Client: My target is a nucleotidyltransferase family protein from Alphaproteobacteria, possibly a single domain of it, and my binder is a nanobody.

Target sequence: MSAPVDIRPQDLHAVWGVLSAALPKDAQVFVFGSRAKGNAKRASDLDLAVDLGRALSRAERILLAEGFEASDLPYRVDVVDLWDVSESFAAIIEGDKVALAKVEVSG

Starting nanobody: QVQLAESGGGLVQPGGSLRLSCSASGGLDNINAVGWYRQAPGKQRELVASILLRFSSTTNYADSVKGRFTISRDNVEKRVYLEMNNLKPEDTAVYYCNAIARRDEYWGQGTQVTVSS

Backbone model:
Amino acid sequence: MSAPVDIRPQDLHAVWGVLSAALPKDAQVFVFGSRAKGNAKRASDLDLAVDLGRALSRAERILLAEGFEASDLPYRVDVVDLWDVSESFAAIIEGDKVALAKVEVSG
Amino acid sequence: QVQLAESGGGLVQPGGSLRLSCSASGGLDNINAVGWYRQAPGKQRELVASILLRFSSTTNYADSVKGRFTISRDNVEKRVYLEMNNLKPEDTAVYYCNAIARRDEYWGQGTQVTVSS
Repeated sequence: MSAPVDIRPQDLHAVWGVLSAALPKDAQVFVFGSRAKGNAKRASDLDLAVDLGRALSRAERILLAEGFEASDLPYRVDVVDLWDVSESFAAIIEGDKVALAKVEVSG
Repeated sequence: QVQLAESGGGLVQPGGSLRLSCSASGGLDNINAVGWYRQAPGKQRELVASILLRFSSTTNYADSVKGRFTISRDNVEKRVYLEMNNLKPEDTAVYYCNAIARRDEYWGQGTQVTVSS
């Protein structure tokens, strides 16, 4: 059982709104970085890794970037495509990633 | 093209310490992450420690080195260090710095660490 990821319920709702508008329903999305490890400050970036089993299309990248830019989230959201990174980078992300679908929100 | 230089390897007795250093030509400004890997004779290369430099910074360690090794960055010298304490014979390996830019990754030539009486 993983530790709670440091994200507010309203923020998680906004994040899923952007993801569902940009990505197919079977997309796997993970949190990595400080929010996944419980070390985040309030203004820390939210770092997401996406696994579609393929690289993101140009349209998907644009929709994600524009969706998060237009959101009311109080921090930046960085999105990494797991199919467009080196094996070494994927291994580093693996060390702290947590599935977004299983995120227990913090109070 | 980024060139990596490792330093700090050598021969040390069990229980001793070494600090490895990794520098990149052009500095670390466009480097997303640095990993230290090691490869012992007859074994697969393994990641021992990593640090995210651009994202919300985190460090990670292999179980075999937790509590003994510390990875860090020096923002003034633009270097990444691996501080290795309480070294054991099983830590003997060639250690490689791996720097990951946006679309590319780079490897150093490696530095030998030998832990022996």

What is the site like?

Consultant: The target offers helical residues such as S34, K37, S88, F89, I92 and D96, strand residues D47 and D78 to V80, and loop residues including F32, G33 and D84 to S86. Numbering runs sequentially along each chain, with no antibody scheme. All structures here are computed, and every verdict on binding is a prediction from a modeled interface, not a measurement. Each candidate is compared with the template, meaning the best design so far.

Client: The first candidate changes the nanobody's CDR2: F to W at position 55 and S to T at position 56. How does it fare?

Consultant: It is predicted to bind worse. Both side chains grow, but neither this candidate nor the starting design settles into a reliable position on the target, so contacts cannot explain the result.

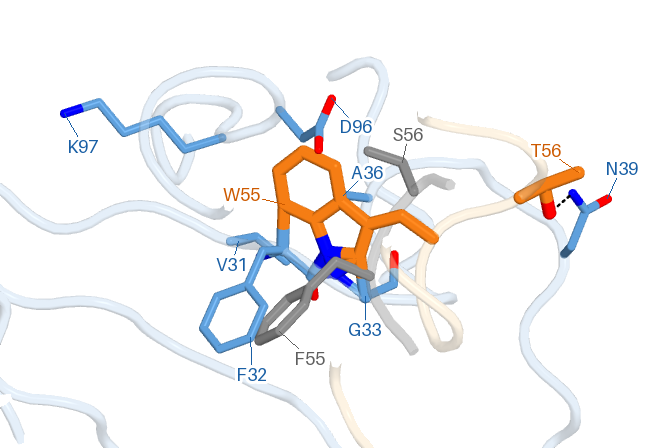
F to W at position 55 and S to T at position 56, old side chains gray and new ones orange, with target residues including F32, G33 and D96 in blue and the old binder laid onto the new pose. Throughout, dashed lines are the polar contacts of just the one model drawn; the text follows the consensus of the predictions, so the two can differ.

Client: What about L to H at position 52, F to L at position 55 and T to G at position 59, all in CDR2?

Consultant: That is expected to be a weaker binder. It adds a polar ring, removes an aromatic one and loosens the backbone, but its placement is uncertain and no single substitution can be blamed.

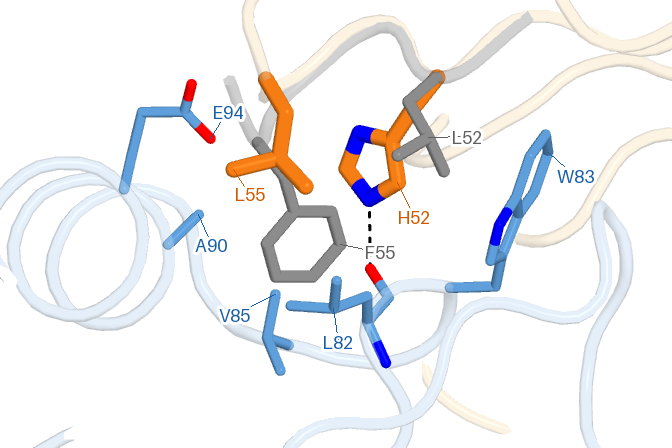
L to H at position 52 and F to L at position 55, with target L82, W83 and V85, the old binder laid onto the new pose.

Client: And S to A at position 50 with T to I at position 59?

Consultant: Predicted binding is worse. Both CDR2 positions trade a hydroxyl for a nonpolar side chain, with no dependable docking to show what they would meet.

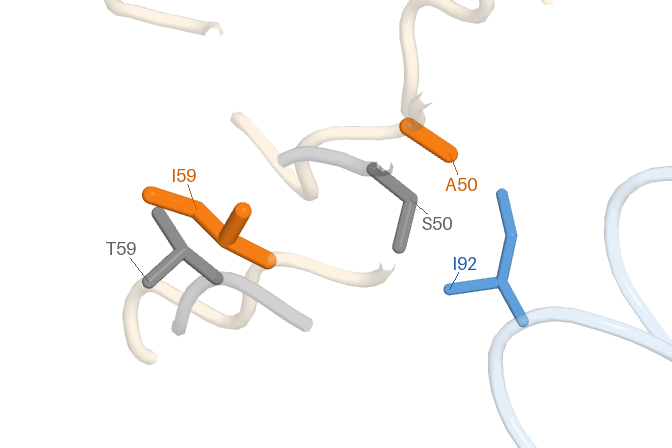
S to A at position 50 and T to I at position 59, with target I92.

Client: What does T to P at position 59 do alone?

Consultant: It gives a weaker expected binder. Proline restricts the backbone and removes an amide hydrogen, though without a trustworthy pose that explanation is a guess.

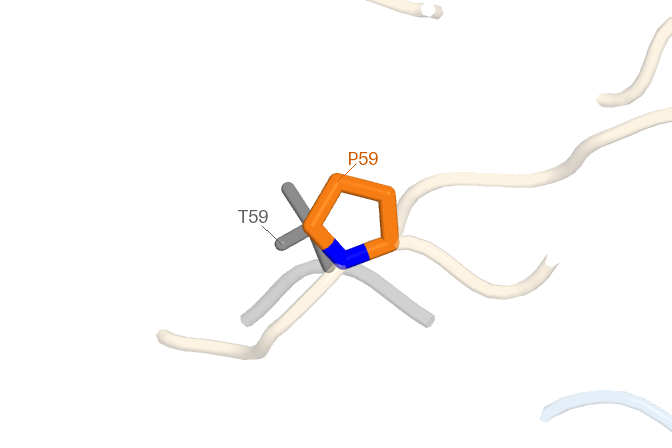
T to P at position 59, with no target residue near enough to be drawn.

Client: Suppose S to T at position 50 joins F to W at position 55 and S to T at position 56?

Consultant: This combination is also predicted to bind worse. The extra methyl group does not rescue the earlier pair, and the docking remains unresolved.

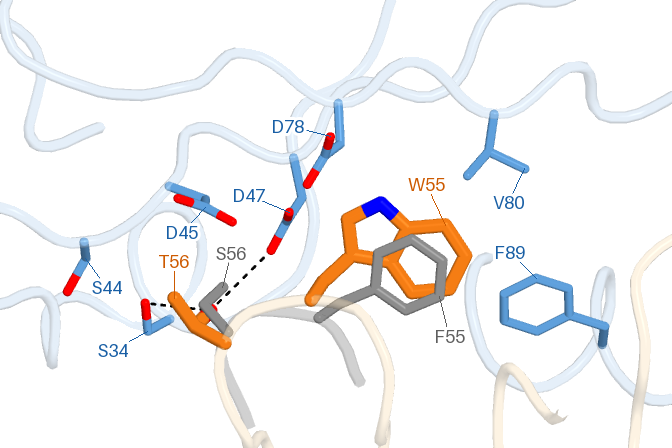
F to W at position 55 and S to T at position 56, with target residues including S34, D47, V80 and F89.

Client: In CDR3, how does I to R at position 100 do?

Consultant: It is expected to be a weaker binder. A hydrophobic side chain becomes a long, charged one, but neither has contacts I can rely on.

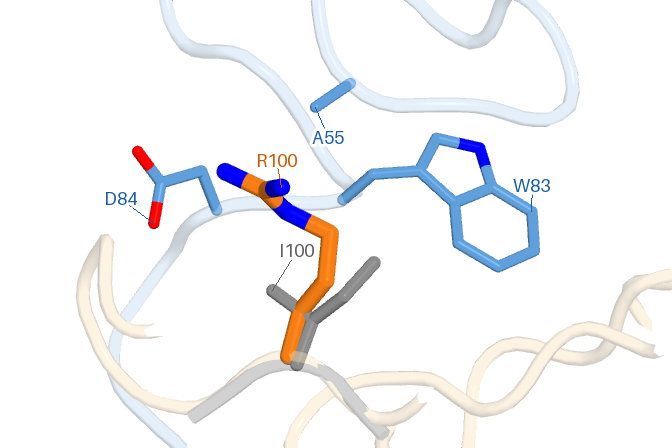
I to R at position 100, with target A55, W83 and D84, the old binder laid onto the new pose.

Client: And E to K at position 105, also in CDR3?

Consultant: The charge reversal is predicted to bind worse. The complex is still too uncertain to say why, and the starting design remains the template.

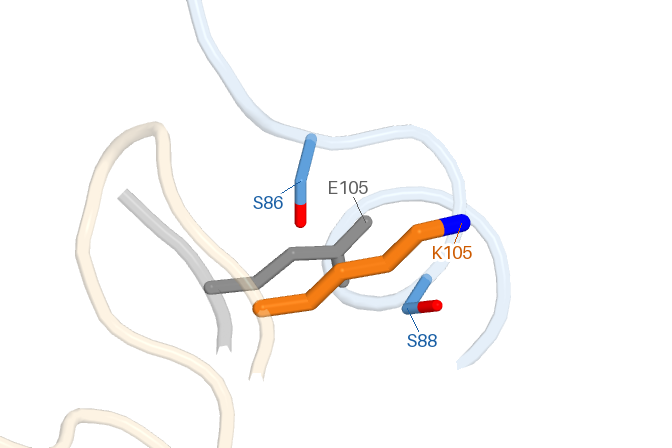
E to K at position 105, with target S86 and S88.

Client: What happens with N to S at position 98?

Consultant: This one is expected to be a stronger binder, and it becomes the template. The nanobody now docks in a defined way, yet its S98 makes no consistent contact with the target. The benefit is probably indirect, perhaps through the shape of CDR3.

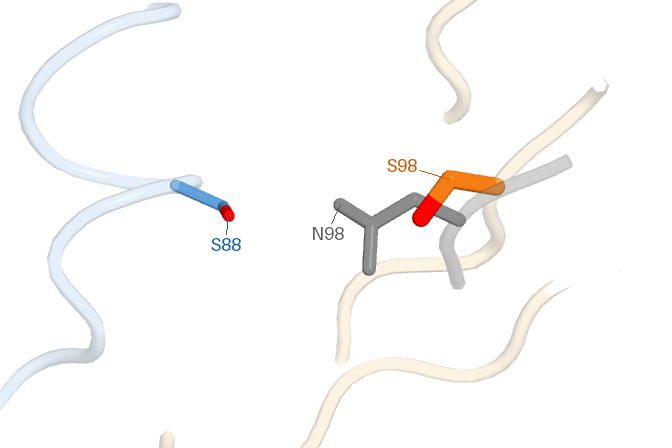
N to S at position 98, with target S88.

Client: On that template, what about R to G at position 102?

Consultant: It is predicted to bind worse. In CDR3, R102 forms a salt bridge with target D84 and a backbone-to-backbone hydrogen bond with target S86, although it also sits near the like charge of target R61. With glycine, the defined docking disappears. Losing the salt bridge and loosening the loop plausibly cost more than relieving that repulsion gains.

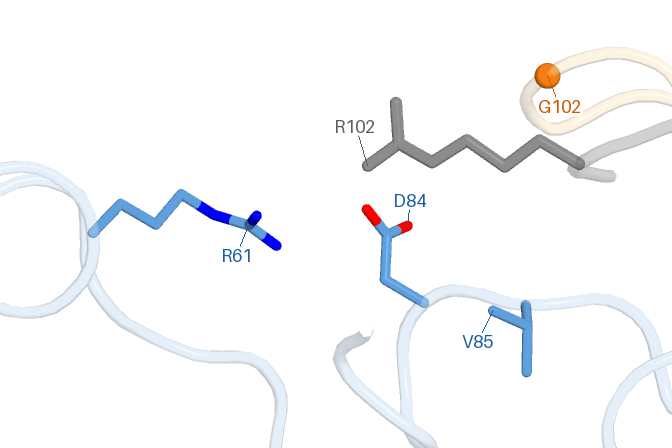
R to G at position 102, with target R61, D84 and V85.

Client: In CDR1, how about A to I at position 33?

Consultant: The prediction is a far weaker binder. A33 rests against target F89 and I92, and with isoleucine no reliable pose remains. Its hydrophobic chemistry suits those neighbors, so I suspect this template lacks room for it.

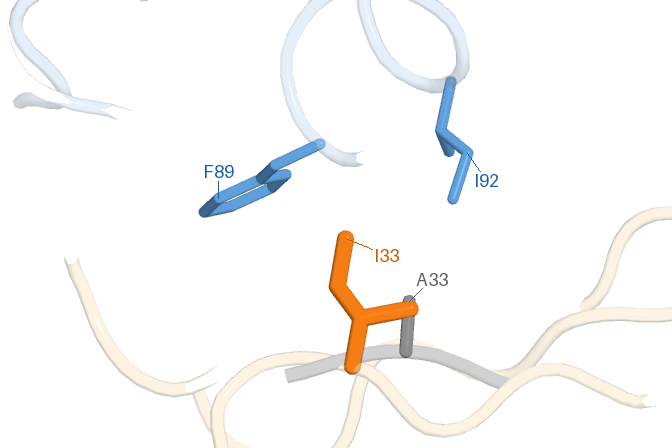
A to I at position 33, with target F89 and I92.

Client: And A to L at position 33?

Consultant: It too is predicted to bind far worse, and its placement becomes uncertain. Leucine branches farther from the backbone than isoleucine but has the same bulk, which fits the idea of crowding against target F89 and I92 in this template.

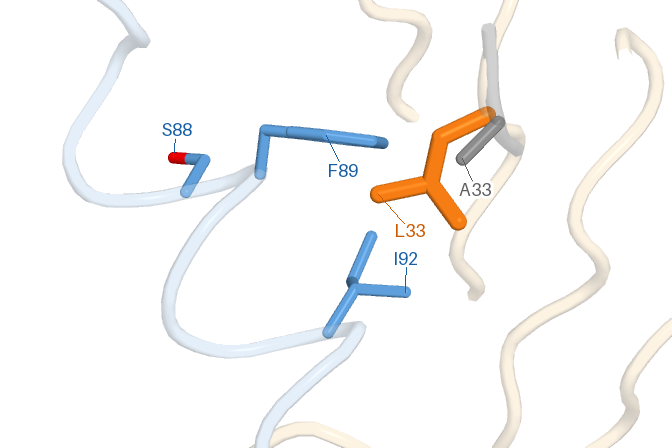
A to L at position 33, with target S88, F89 and I92, the variant laid onto the earlier design's pose.

Client: What does F to M at position 55 do?

Consultant: It is expected to make a much weaker binder. The nanobody's F55 nestles among target F32, D47, D78, V80 and F89, whereas the methionine version has no dependable docking. Methionine is hydrophobic too, so this pocket seems to need the breadth and rigidity of the ring.

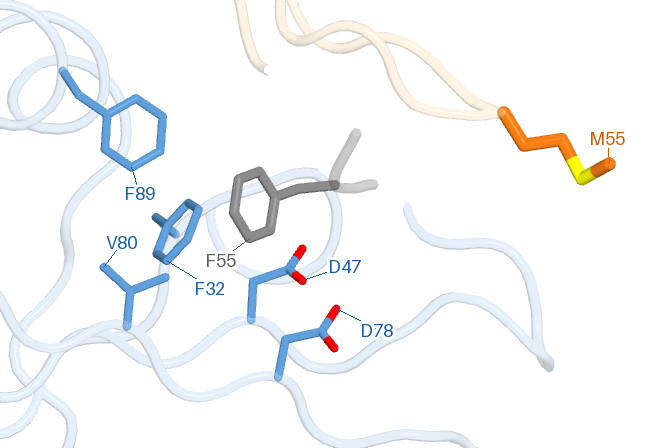
F to M at position 55, with target F32, D47, D78, V80 and F89, the variant laid onto the earlier design's pose.

Client: What about N to D at position 32, S to Q at position 98 and E to D at position 105 together?

Consultant: They are predicted to bind better, and all carry into the new template. In CDR1, D32 lies against target F89 as the asparagine does. Q98 reaches target S88 with a hydrogen bond that the short serine lacks. D105 keeps the glutamate's hydrogen bond to S88 and adds one to target S86.

Elsewhere, the nanobody's A33 loses touch with target I92, its T58 loses a hydrogen bond to target D96, and its N60 leaves target G95. The new polar bonds may outweigh those losses, but no substitution can take sole credit.

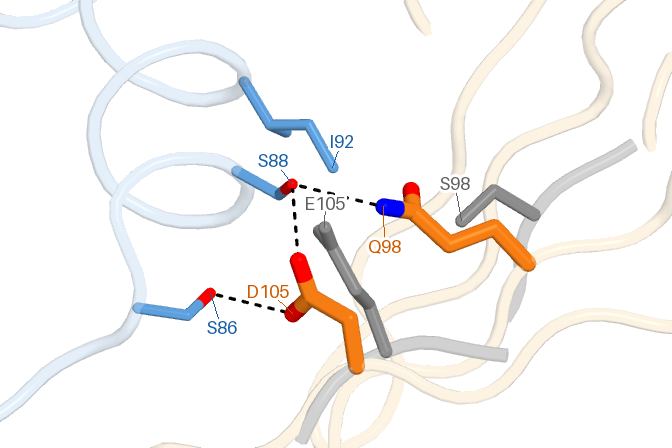
S to Q at position 98 and E to D at position 105, with target S86, S88 and I92.

Client: How does A to I at position 33 fare on this template?

Consultant: Here it is expected to be a stronger binder, and it is kept. Alanine now touches only target F89, while isoleucine reaches both F89 and I92. The preceding substitutions may have shifted the fit enough to open a gap for it. A side chain rejected in one background can deserve another look when its surroundings change.

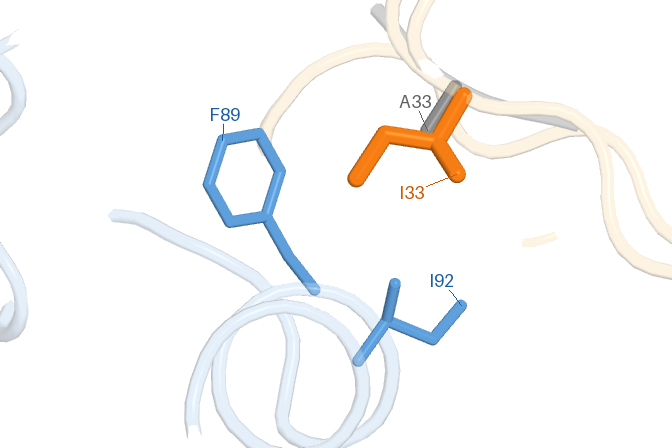
A to I at position 33, with target F89 and I92.

Client: And S to D at position 56 with A to V at position 101?

Consultant: The pair is predicted to bind better and enters the template. S56 hydrogen-bonds with target S34 and D47, partly through backbone atoms, while D56 keeps only a bond to S34. Position 101 in CDR3 has no persistent target contact with either side chain. Meanwhile, the nanobody's R54 gains a salt bridge to target D78, and its T59 loses a backbone hydrogen bond to target K37. A CDR2 rearrangement that allows the salt bridge could explain the gain, but the two substitutions cannot be separated.

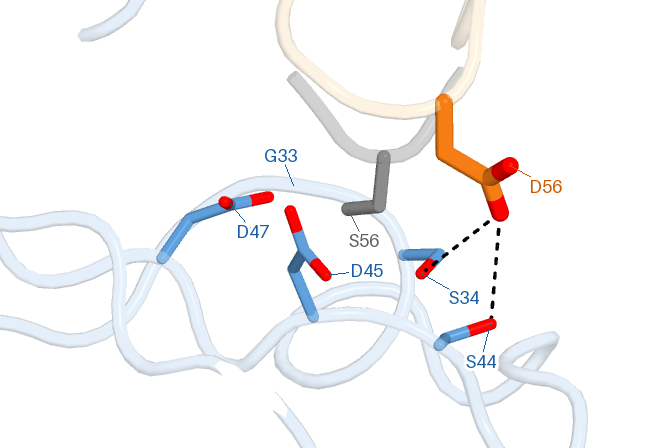
S to D at position 56, with target G33, S34, S44, D45 and D47.

Client: What about I to V at position 33, F to I at position 55 and R to S at position 102?

Consultant: That candidate is expected to be a far weaker binder, so the template stays. V33 still meets target F89 and I92. I55, however, only grazes target A43 and D45, abandoning the ring's contacts with F32, D47, V80 and F89. S102 retains the backbone bond to target S86 but loses the salt bridge to D84. The nanobody's R54 gains contact and a salt bridge with target D47, while its S50 leaves target I92. Earlier single substitutions make positions 55 and 102 the likely culprits, though this candidate isolates neither.

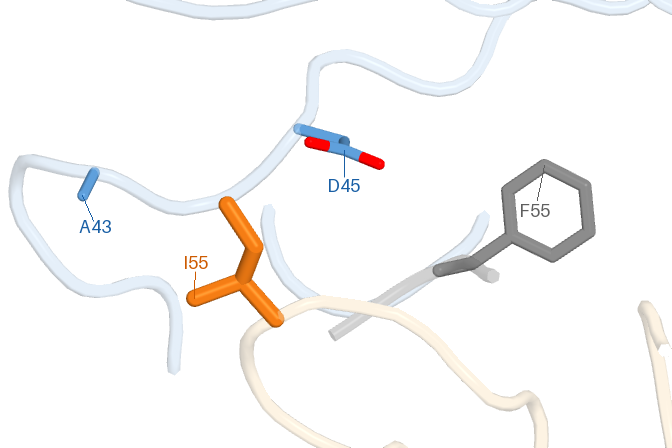
F to I at position 55, with target A43 and D45, the old binder laid onto the new pose.

Client: Which design comes out best overall?

Consultant: The template carrying D32, I33, D56, Q98, V101 and D105. It is predicted to bind far better than the start, with a confidently modeled interface.

Final nanobody: QVQLAESGGGLVQPGGSLRLSCSASGGLDNIDIVGWYRQAPGKQRELVASILLRFDSTTNYADSVKGRFTISRDNVEKRVYLEMNNLKPEDTAVYYCQAIVRRDDYWGQGTQVTVSS

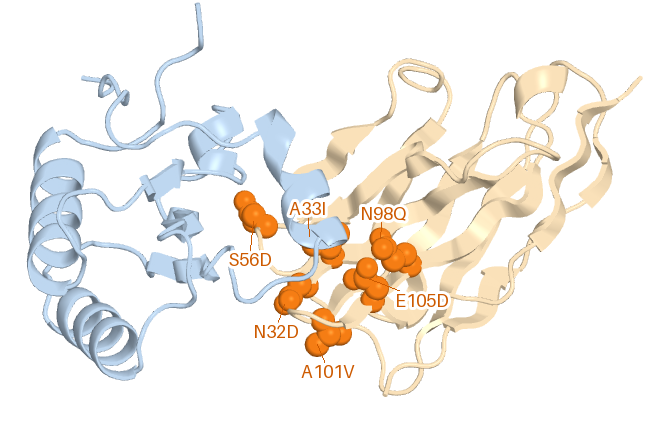
The whole final complex, with the target pale blue, the binder pale orange and side chains that differ from the start as orange spheres.

Client: So what does this target want from a binder?

Consultant: The predictions favor a hydrophobic core around target F32, V80, F89 and I92. The nanobody fills it with a phenylalanine ring at 55, supported by L52, I100 and, where there is room, isoleucine at 33.

Around that core, they favor arginines facing target acids: R54 with D78, and R102 and R103 with D84. Hydrogen-bonding side chains complete the rim, with Q98 meeting target S88, D105 meeting S86 and S88, D56 meeting S34, and framework N60 meeting K37 and D96. Several of these contacts are never tested individually.

The predictions argue against giving up the ring at 55 or the arginine at 102, and against adding bulk at 33 unless the surrounding residues make space for it.